# A minibinder against a molluscan helicase domain

A tryptophan in a target loop, with leucines nearby and charged helices alongside, marked the binding site on this helicase ATP-binding domain-containing protein from Mollusca. Every structure and binding outcome here was computed, and none was measured.

Target sequence: MVPSKYLSKILTNWRATLKKSLFLKKTGSPCVLIITSSAIRAVELNRSIKDFLDGKCKVAKLFAKHMKVEEQKKFLSKTNCQVGIGTPGRLLLLIKQGVLQLESLVAVVLDWNWRDSKLKRLPDIPEIRKDLVLLLKDFLIETVRGSPCKLALL

Starting 92-residue minibinder: SIEGPVSLSEFLMYLEPLVEKREEEGGDEEEKEELKSILKELLIEEFKAQVPKKTYEEMKKEVEKSGSLKDAVRAAYSVLRKAERERRYNNQ

Computed backbone of the complex, before any changes:
Amino acid sequence: MVPSKYLSKILTNWRATLKKSLFLKKTGSPCVLIITSSAIRAVELNRSIKDFLDGKCKVAKLFAKHMKVEEQKKFLSKTNCQVGIGTPGRLLLLIKQGVLQLESLVAVVLDWNWRDSKLKRLPDIPEIRKDLVLLLKDFLIETVRGSPCKLALL
Amino acid sequence: SIEGPVSLSEFLMYLEPLVEKREEEGGDEEEKEELKSILKELLIEEFKAQVPKKTYEEMKKEVEKSGSLKDAVRAAYSVLRKAERERRYNNQ
Repeated sequence: MVPSKYLSKILTNWRATLKKSLFLKKTGSPCVLIITSSAIRAVELNRSIKDFLDGKCKVAKLFAKHMKVEEQKKFLSKTNCQVGIGTPGRLLLLIKQGVLQLESLVAVVLDWNWRDSKLKRLPDIPEIRKDLVLLLKDFLIETVRGSPCKLALL
Repeated sequence: SIEGPVSLSEFLMYLEPLVEKREEEGGDEEEKEELKSILKELLIEEFKAQVPKKTYEEMKKEVEKSGSLKDAVRAAYSVLRKAERERRYNNQ
């Protein structure tokens, strides 16, 4: 399924969620977190969801290859972002440091079914899987239990 | 393929084959055991708020004894079904 169409189905109240996020102006606290295996895939996902994203949405790019940690921390500390796209290891780091906040989340989306050039999915890559399990255990499980945040597989 | 919203317990069941498959392929045994332990903890914690304390403690004991995540999931639901049967019997 095309990622933008998928998000439209999962986030039926997105316009209300977006309006509330823009009104509250919280920094570093996205409404949707998309977790994928690589920087290249993260860029592709960002492009593919532009039709779903309102022109007012700001996307936090939370993966290692494009920005140093300090640049991401500066962006998160001053930006009212609505969507975060990143890799498990970088997300884990940014949450532990307190600059990426989870209280506004309504969905955590795992890029589960996509296969890279070696036909590996997100959970098939050992280093990624280890970080993903830690991210879930230490942070995301609590957020998902706190409804209305959904856990979803793309 | 599996897509869409999932419960935490459904998600844990989707991870189980990936852990078991890696064991057969000769990966790092310490890493595999650590991942299993973490996944067992997540399974046990999923039910902590959903069942009486006595049922939770029995479930925790049976899950911790299990050698695989698949067996841990079976053990957890076996404890739940036993507790449900006892309630139905006591309400007759």

The binder met the target through its N-terminal loop and first two helices. Each trial made substitutions in the reference, meaning the best design so far, and was compared with it. Substitutions were carried forward only where stated.

## The N-terminal loop and the target's arginines

Trial 1 changed Gly4 to Leu, Arg22 to Asp and Glu46 to Arg, and predicted affinity decreased sharply. The backbone of loop residue Gly4 had hydrogen-bonded to target Tyr6 and Leu153, while Glu46 in helix 2 had paired with target Arg145. No reliable pose emerged. Loop crowding or repulsion from Arg145 may have outweighed any benefit of an acid near target Arg129.

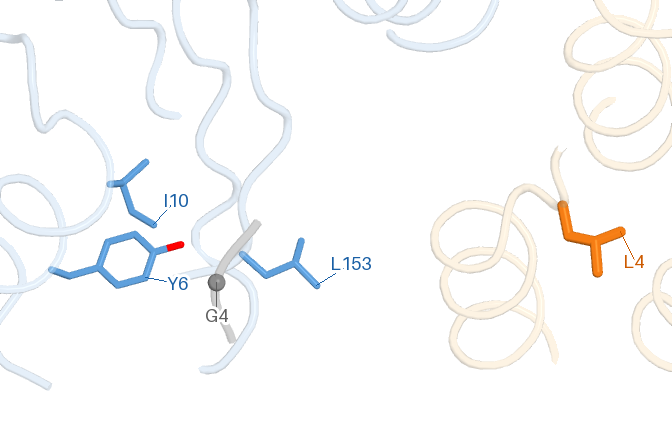
Gly4 to Leu, laid onto the earlier pose, with the old side chain gray, the new one orange and target Tyr6, Ile10 and Leu153 blue. These views use one predicted model apiece and draw its polar contacts as dashes; the description keeps to bonds found in a majority of the models.

In trial 2, Arg22 to Asn, Glu46 to Ala and Ala49 to Pro gave a design predicted to bind more tightly, which became the reference. Arg22 in helix 1 had sat near the like charge of target Arg129; neutral Asn22 rested against it, plausibly easing repulsion. Ala46 gave up the salt bridge to target Arg145, but binder Glu45 took it over, and Pro49 also met that arginine. No single substitution could be credited.

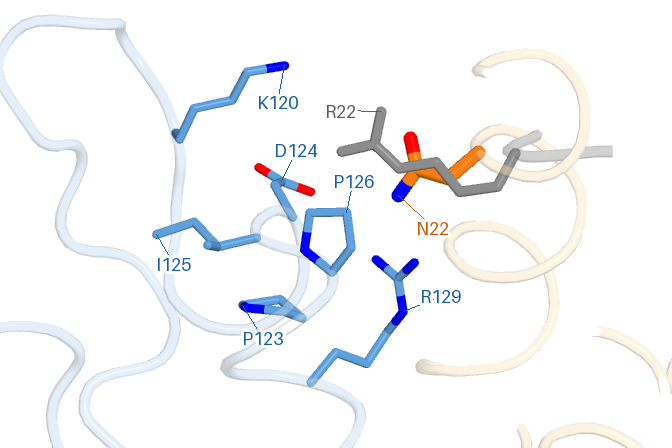
Arg22 to Asn, with target Asp124, Pro126 and Arg129.

Trial 3, Pro5 to Gln with Val6 to Phe, was predicted to bind far more weakly. In the loop, Pro5 had lain against target Ile10, and Val6 had touched target Leu151 and Leu153 while pairing backbones with Leu151. The variant's placement was uncertain, so lost rigidity and excess bulk remained only possible causes.

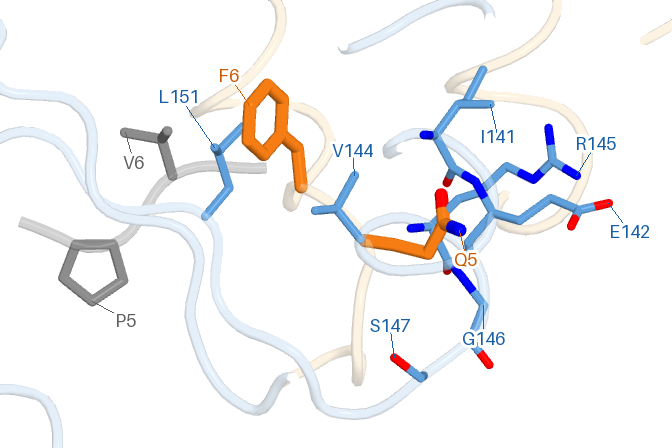
Pro5 to Gln and Val6 to Phe, laid onto the earlier pose, with target Val144, Arg145 and Leu151.

## The hydrophobic faces of the helices

Predicted affinity decreased steeply in trial 4, with Leu15 to Trp and Glu45 to Thr. Leu15 in helix 1 had leaned on target Arg129, and Glu45 had engaged target Ile141 and Arg145. The complex could not be modelled confidently. Tryptophan may have been too large, and threonine lacked the charge for a salt bridge.

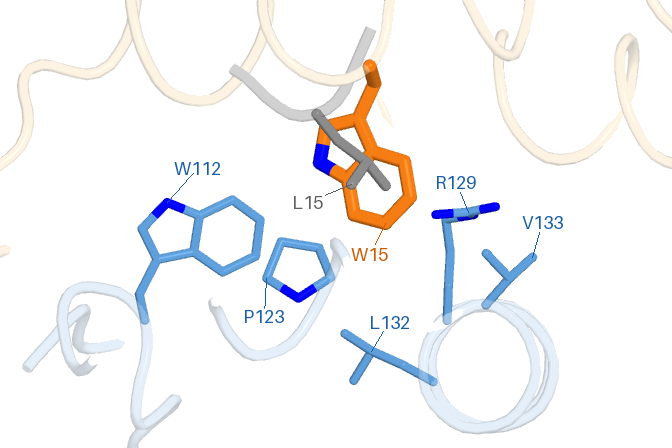
Leu15 to Trp, with target Trp112, Arg129 and Val133.

Trial 5 combined Leu15 to Ala, Leu42 to Val and Asn22 to Ala, and was predicted to bind much more weakly. Ala15 lost steady contact, Ala22 only grazed target Arg129, and Val42 in helix 2 kept target Lys137 and Ile141 but no longer reached Leu136. Together, the shorter side chains probably left the interface underfilled.

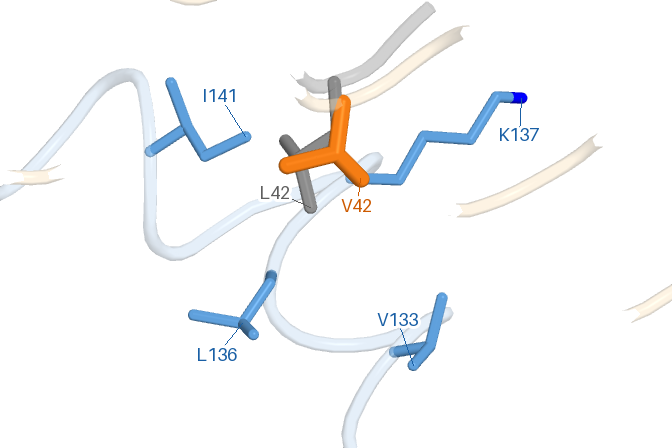
Leu42 to Val, with target Leu136, Lys137 and Ile141.

## The loop along target Leu151 and Leu153

With Gly4 to Tyr and Glu41 to His in trial 6, predicted affinity decreased greatly. Glu41 in helix 2 had only brushed target Lys137, whereas Gly4 had supplied backbone hydrogen bonds. As in trial 1, no dependable pose resulted, hinting that the loop needed glycine's small size or flexibility.

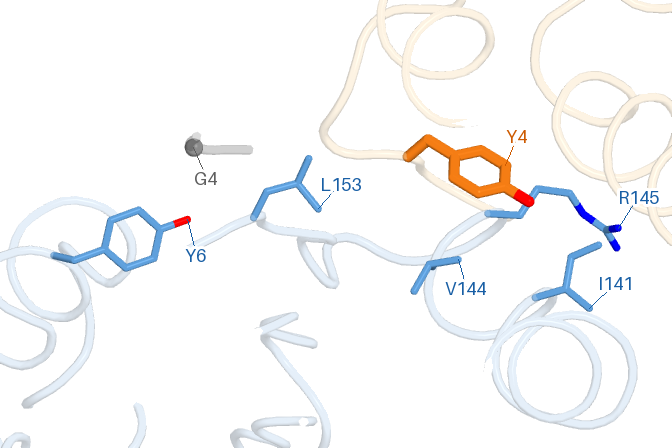
Gly4 to Tyr, laid onto the earlier pose, with target Tyr6 and Leu153.

Trial 7 changed Ser1 to Asn, Val6 to Leu and Glu41 to Tyr; the design was predicted to bind far more weakly. Its position on the target was unresolved. Ser1 and Glu41 had made only marginal contact, so suspicion fell on position 6, where leucine may have disturbed the backbone pairing with target Leu151.

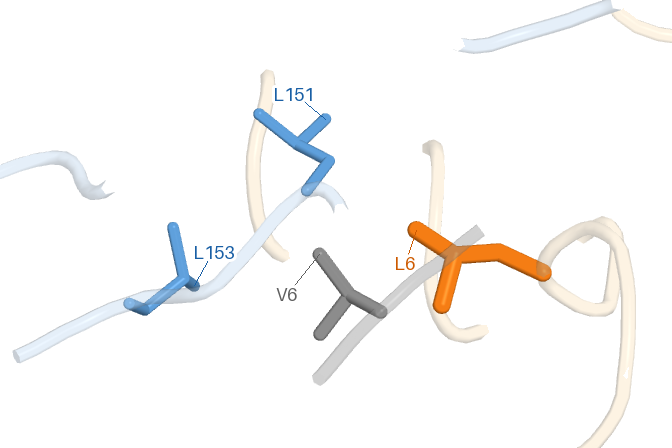
Val6 to Leu, laid onto the earlier pose, with target Leu151 and Leu153.

Trial 8 joined Val6 to Leu with Leu35 to Pro and Pro49 to Leu, and predicted affinity again decreased sharply. Leu35 had contacted target Val133, and Pro49 target Arg145. No convincing pose remained. Besides the loop substitution, proline at position 35 could have distorted helix 2, since it cannot donate a backbone hydrogen bond.

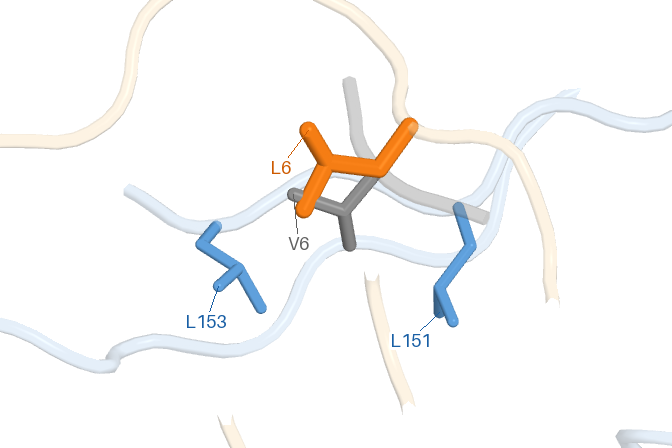
Val6 to Leu, with target Leu151 and Leu153.

## The surface around target Arg129 and Val133

In trial 9, Glu3 to Lys, Asn22 to Thr and Leu35 to Lys decreased predicted affinity. Loop residue Lys3 gained contact with target Tyr6, and binder Lys21 paired with target Asp124. However, Thr22 scarcely reached target Arg129, and Lys35 left target Val133. A charged side chain probably suited that nonpolar spot poorly.

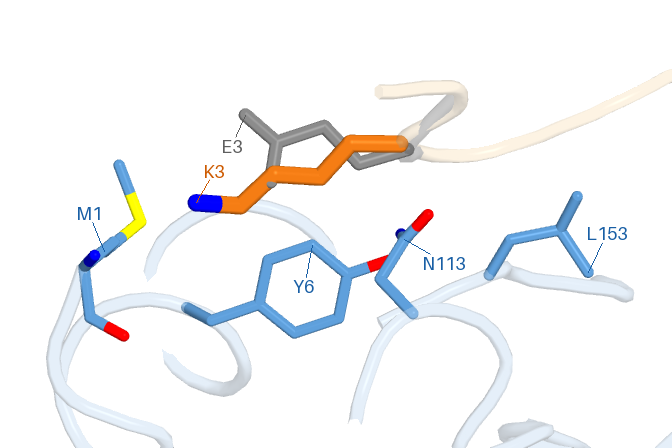
Glu3 to Lys, with target Met1, Tyr6 and Asn113.

Trial 10, Leu18 to Ile with Gly26 to Glu, was predicted to bind more tightly and became the reference. Ile18 in helix 1 stayed against target Pro123. Glu26, at a previously unengaged loop position, reached target Pro126 and formed a salt bridge with Arg129. That pairing plausibly helped, though it was not tested alone, and binder Ile2 and Gly4 lost their hydrogen bonds to the target.

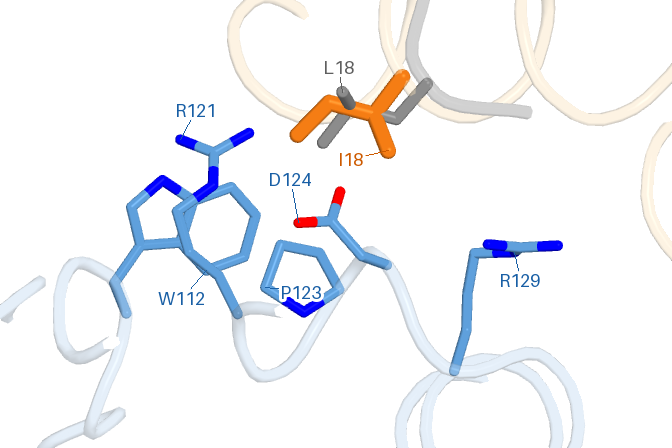
Leu18 to Ile, with target Trp112, Pro123 and Arg129.

Trial 11 changed Leu8 to Asn, Ile18 to Val and Leu35 to Gln, bringing a large decrease in predicted affinity. These helix residues had covered target Val144, Pro123 and Val133, respectively. The variant could not be placed reliably, perhaps because polar or shorter side chains removed too much hydrophobic surface.

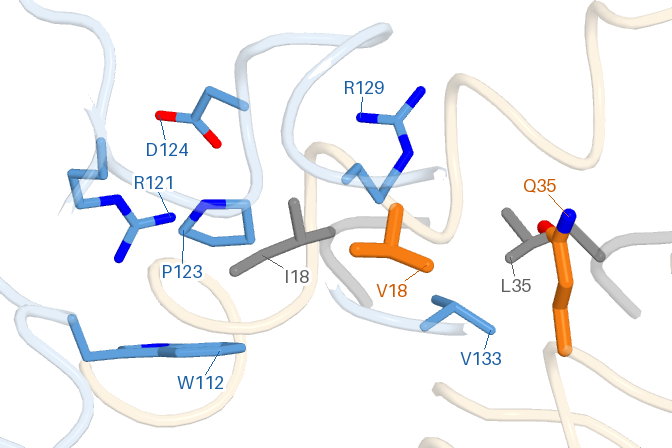
Ile18 to Val and Leu35 to Gln, with target Pro123 and Val133.

Pro5 to Lys, Glu26 to Lys and Leu39 to Glu made up trial 12, which was predicted to bind much more weakly. Pro5 had touched target Ile10 and Lys150, and Leu39 in helix 2 had touched target Val133. Although the new pose was uncertain, the old one would have put lysines near target Lys150 and Arg129 and an acid against valine, all likely mismatches.

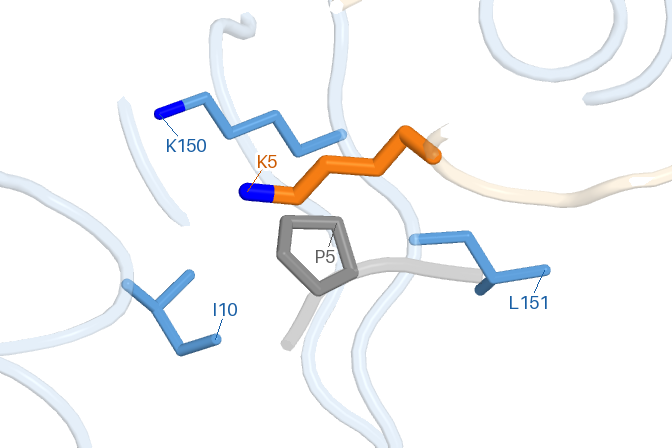
Pro5 to Lys, laid onto the earlier pose, with target Ile10 and Lys150.

## The patch at target Trp112 and the neighboring helix

After Phe11 to Arg, Glu26 to Ala and Pro49 to Asp in trial 13, predicted affinity decreased greatly. Phe11 in helix 1 had nestled among target Leu110, Trp112, Leu136, Leu151 and Leu153. No trustworthy pose was found. Burying a charge there was probably costly, and Ala26 could not keep the salt bridge to target Arg129.

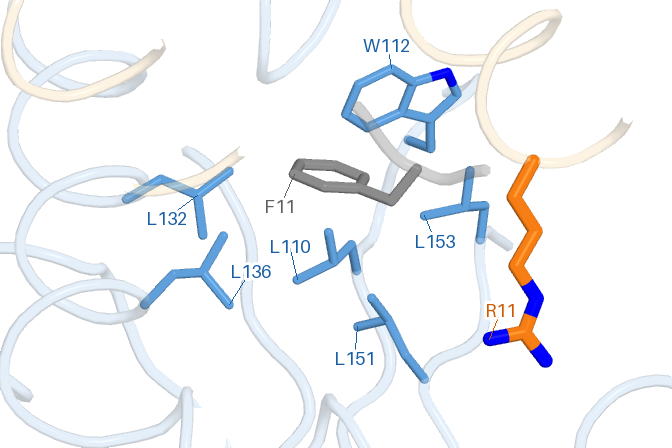
Phe11 to Arg, laid onto the earlier pose, with target Leu110, Trp112 and Leu151.

Trial 14 changed Glu31 to Lys, Leu35 to Ala and Ile38 to Thr, all in helix 2, and was predicted to bind more weakly. Lys31 lost the salt bridge to target Lys130, Ala35 fell short of target Val133, and Thr38 only skimmed Val133 and Lys137. Binder Glu45 also lost its salt bridge, so both charge pairing and packing seemed to suffer.

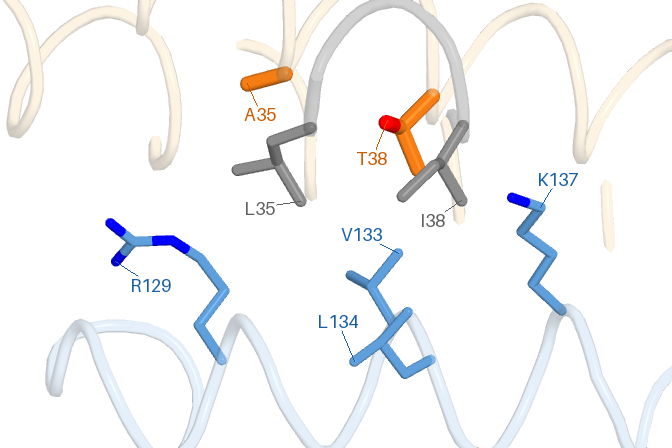
Ile38 to Thr and Leu35 to Ala, with target Val133 and Lys137.

In trial 15, Phe11 to Leu, Ile38 to Ala and Leu80 to Val increased predicted affinity, and all three entered the reference. Leu11 retained target Leu110, Trp112 and Leu151, Ala38 retained only target Lys137, and Val80 in helix 4 made no steady contact. Meanwhile, binder Ile2 regained its backbone hydrogen bond to target Asn113, and Gly4 its bonds to target Tyr6 and Leu153. The smaller side chains may have let the loop settle.

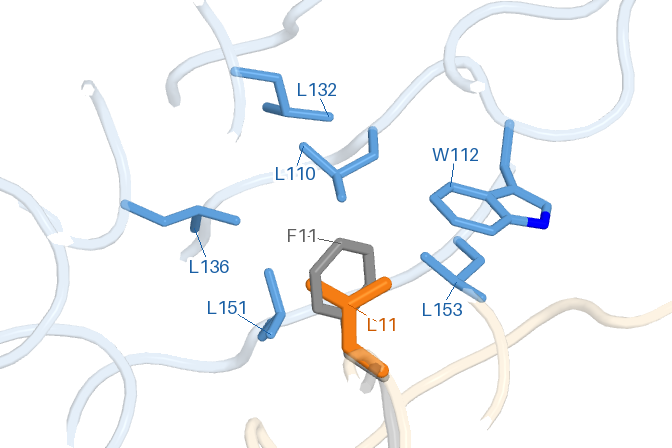
Phe11 to Leu, with target Leu110, Trp112 and Leu151.

## The N-terminal loop and the start of helix 1

Trial 16, Pro5 to Gly with Leu8 to Met, was predicted to bind far more weakly. Pro5 had rested on target Ile10, and Leu8 on target Ile141, Val144 and Leu151. The binder adopted a different pose in which neither replacement held steady contact, possibly because glycine loosened the loop.

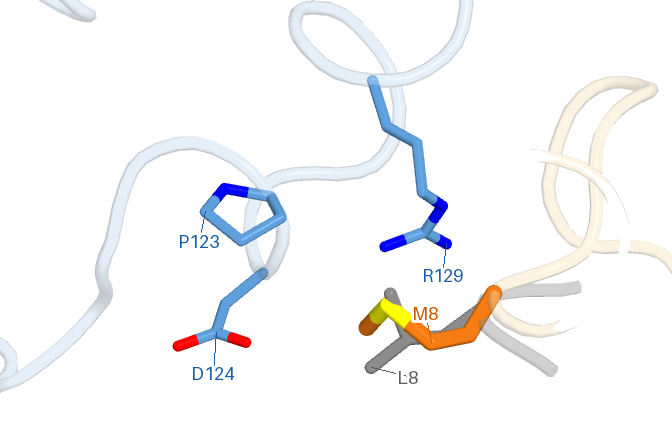
Leu8 to Met, with the old binder laid onto the new pose, and target Pro123, Asp124 and Arg129.

Trial 17 paired Pro5 to Ile with Leu8 to Met, and predicted affinity was essentially unchanged, so the reference stayed. Ile5 contacted target Ile10 and Lys150, while Met8 met target Leu136, Ile141 and Leu151. Since trials 16 and 17 differed only at position 5, the earlier loss pointed to glycine, which offered neither packing nor backbone restraint.

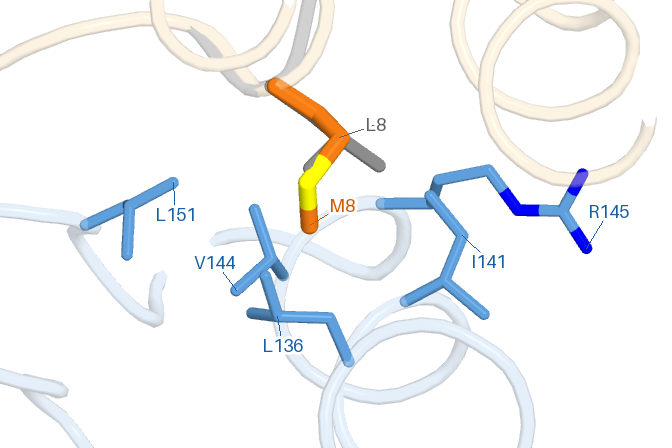
Leu8 to Met, with target Leu136, Ile141 and Leu151.

With Ile2 to Thr, Tyr14 to Met and Glu45 to Leu in trial 18, predicted affinity decreased. Thr2 took over Gly4's hydrogen-bond partners, target Tyr6 and Leu153, and Met14 in helix 1 kept target Leu153 while adding Trp112. Leu45 preserved packing and a backbone hydrogen bond, but not the salt bridge to target Arg145. Either that loss or the shifted loop may have been responsible.

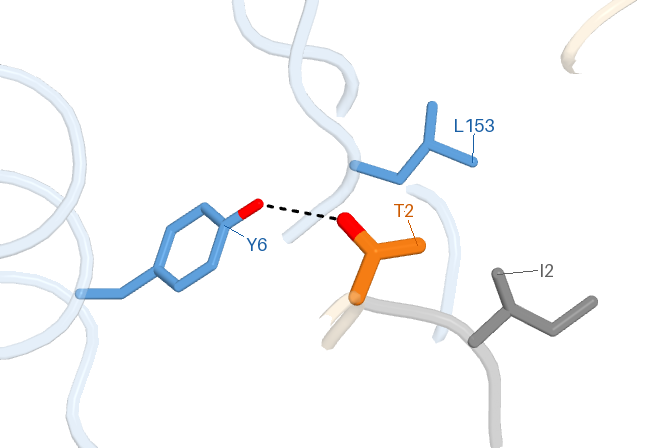
Ile2 to Thr, with the old binder laid onto the new pose, and target Tyr6 and Leu153.

## The whole interface

The best design came from trial 15 and was predicted to bind far more tightly than the start. It carried Phe11 to Leu, Leu18 to Ile, Arg22 to Asn, Gly26 to Glu, Ile38 to Ala, Glu46 to Ala, Ala49 to Pro and Leu80 to Val.

Final sequence: SIEGPVSLSELLMYLEPIVEKNEEEEGDEEEKEELKSALKELLIEAFKPQVPKKTYEEMKKEVEKSGSLKDAVRAAYSVVRKAERERRYNNQ

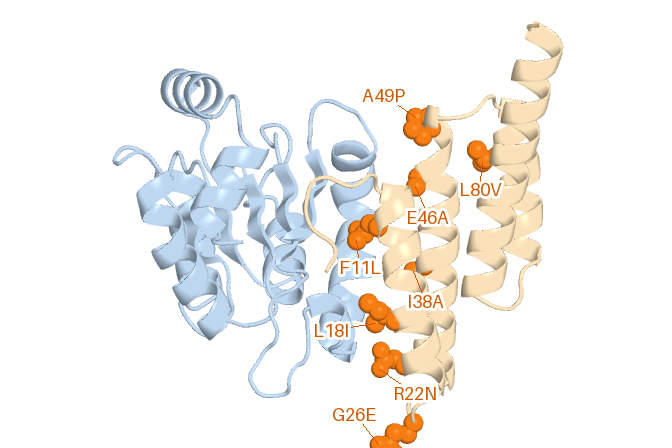
The whole final complex, with the target pale blue, the binder pale orange and side chains that differ from the start as orange spheres.

Because substitutions came in groups, most preferences remained inferences. In the binder's loop, the predictions favored Gly4 and Val6 for backbone pairing with target Leu153 and Leu151, and proline or isoleucine at position 5 against target Ile10. Along the helices they favored medium-sized hydrophobic side chains: Leu11 and Leu15 at target Trp112, Ile18 at Pro123, Leu35 and Leu39 at Val133, and Leu8 and Leu42 at Ile141. Methionine was tolerated at binder position 8, and alanine at 38.

Around this core, they favored neutral or acidic partners for the target's basic residues: Asn22 at target Arg129, Glu31 at Lys130, and Glu45 and Pro49 at Arg145. Binder Glu26 fitted that pattern, although its salt bridge was absent from the final model. The predictions argued against bulk at binder positions 4 and 6, glycine at 5, polar or charged residues in the hydrophobic core, and positive charges facing the target's arginines and lysines.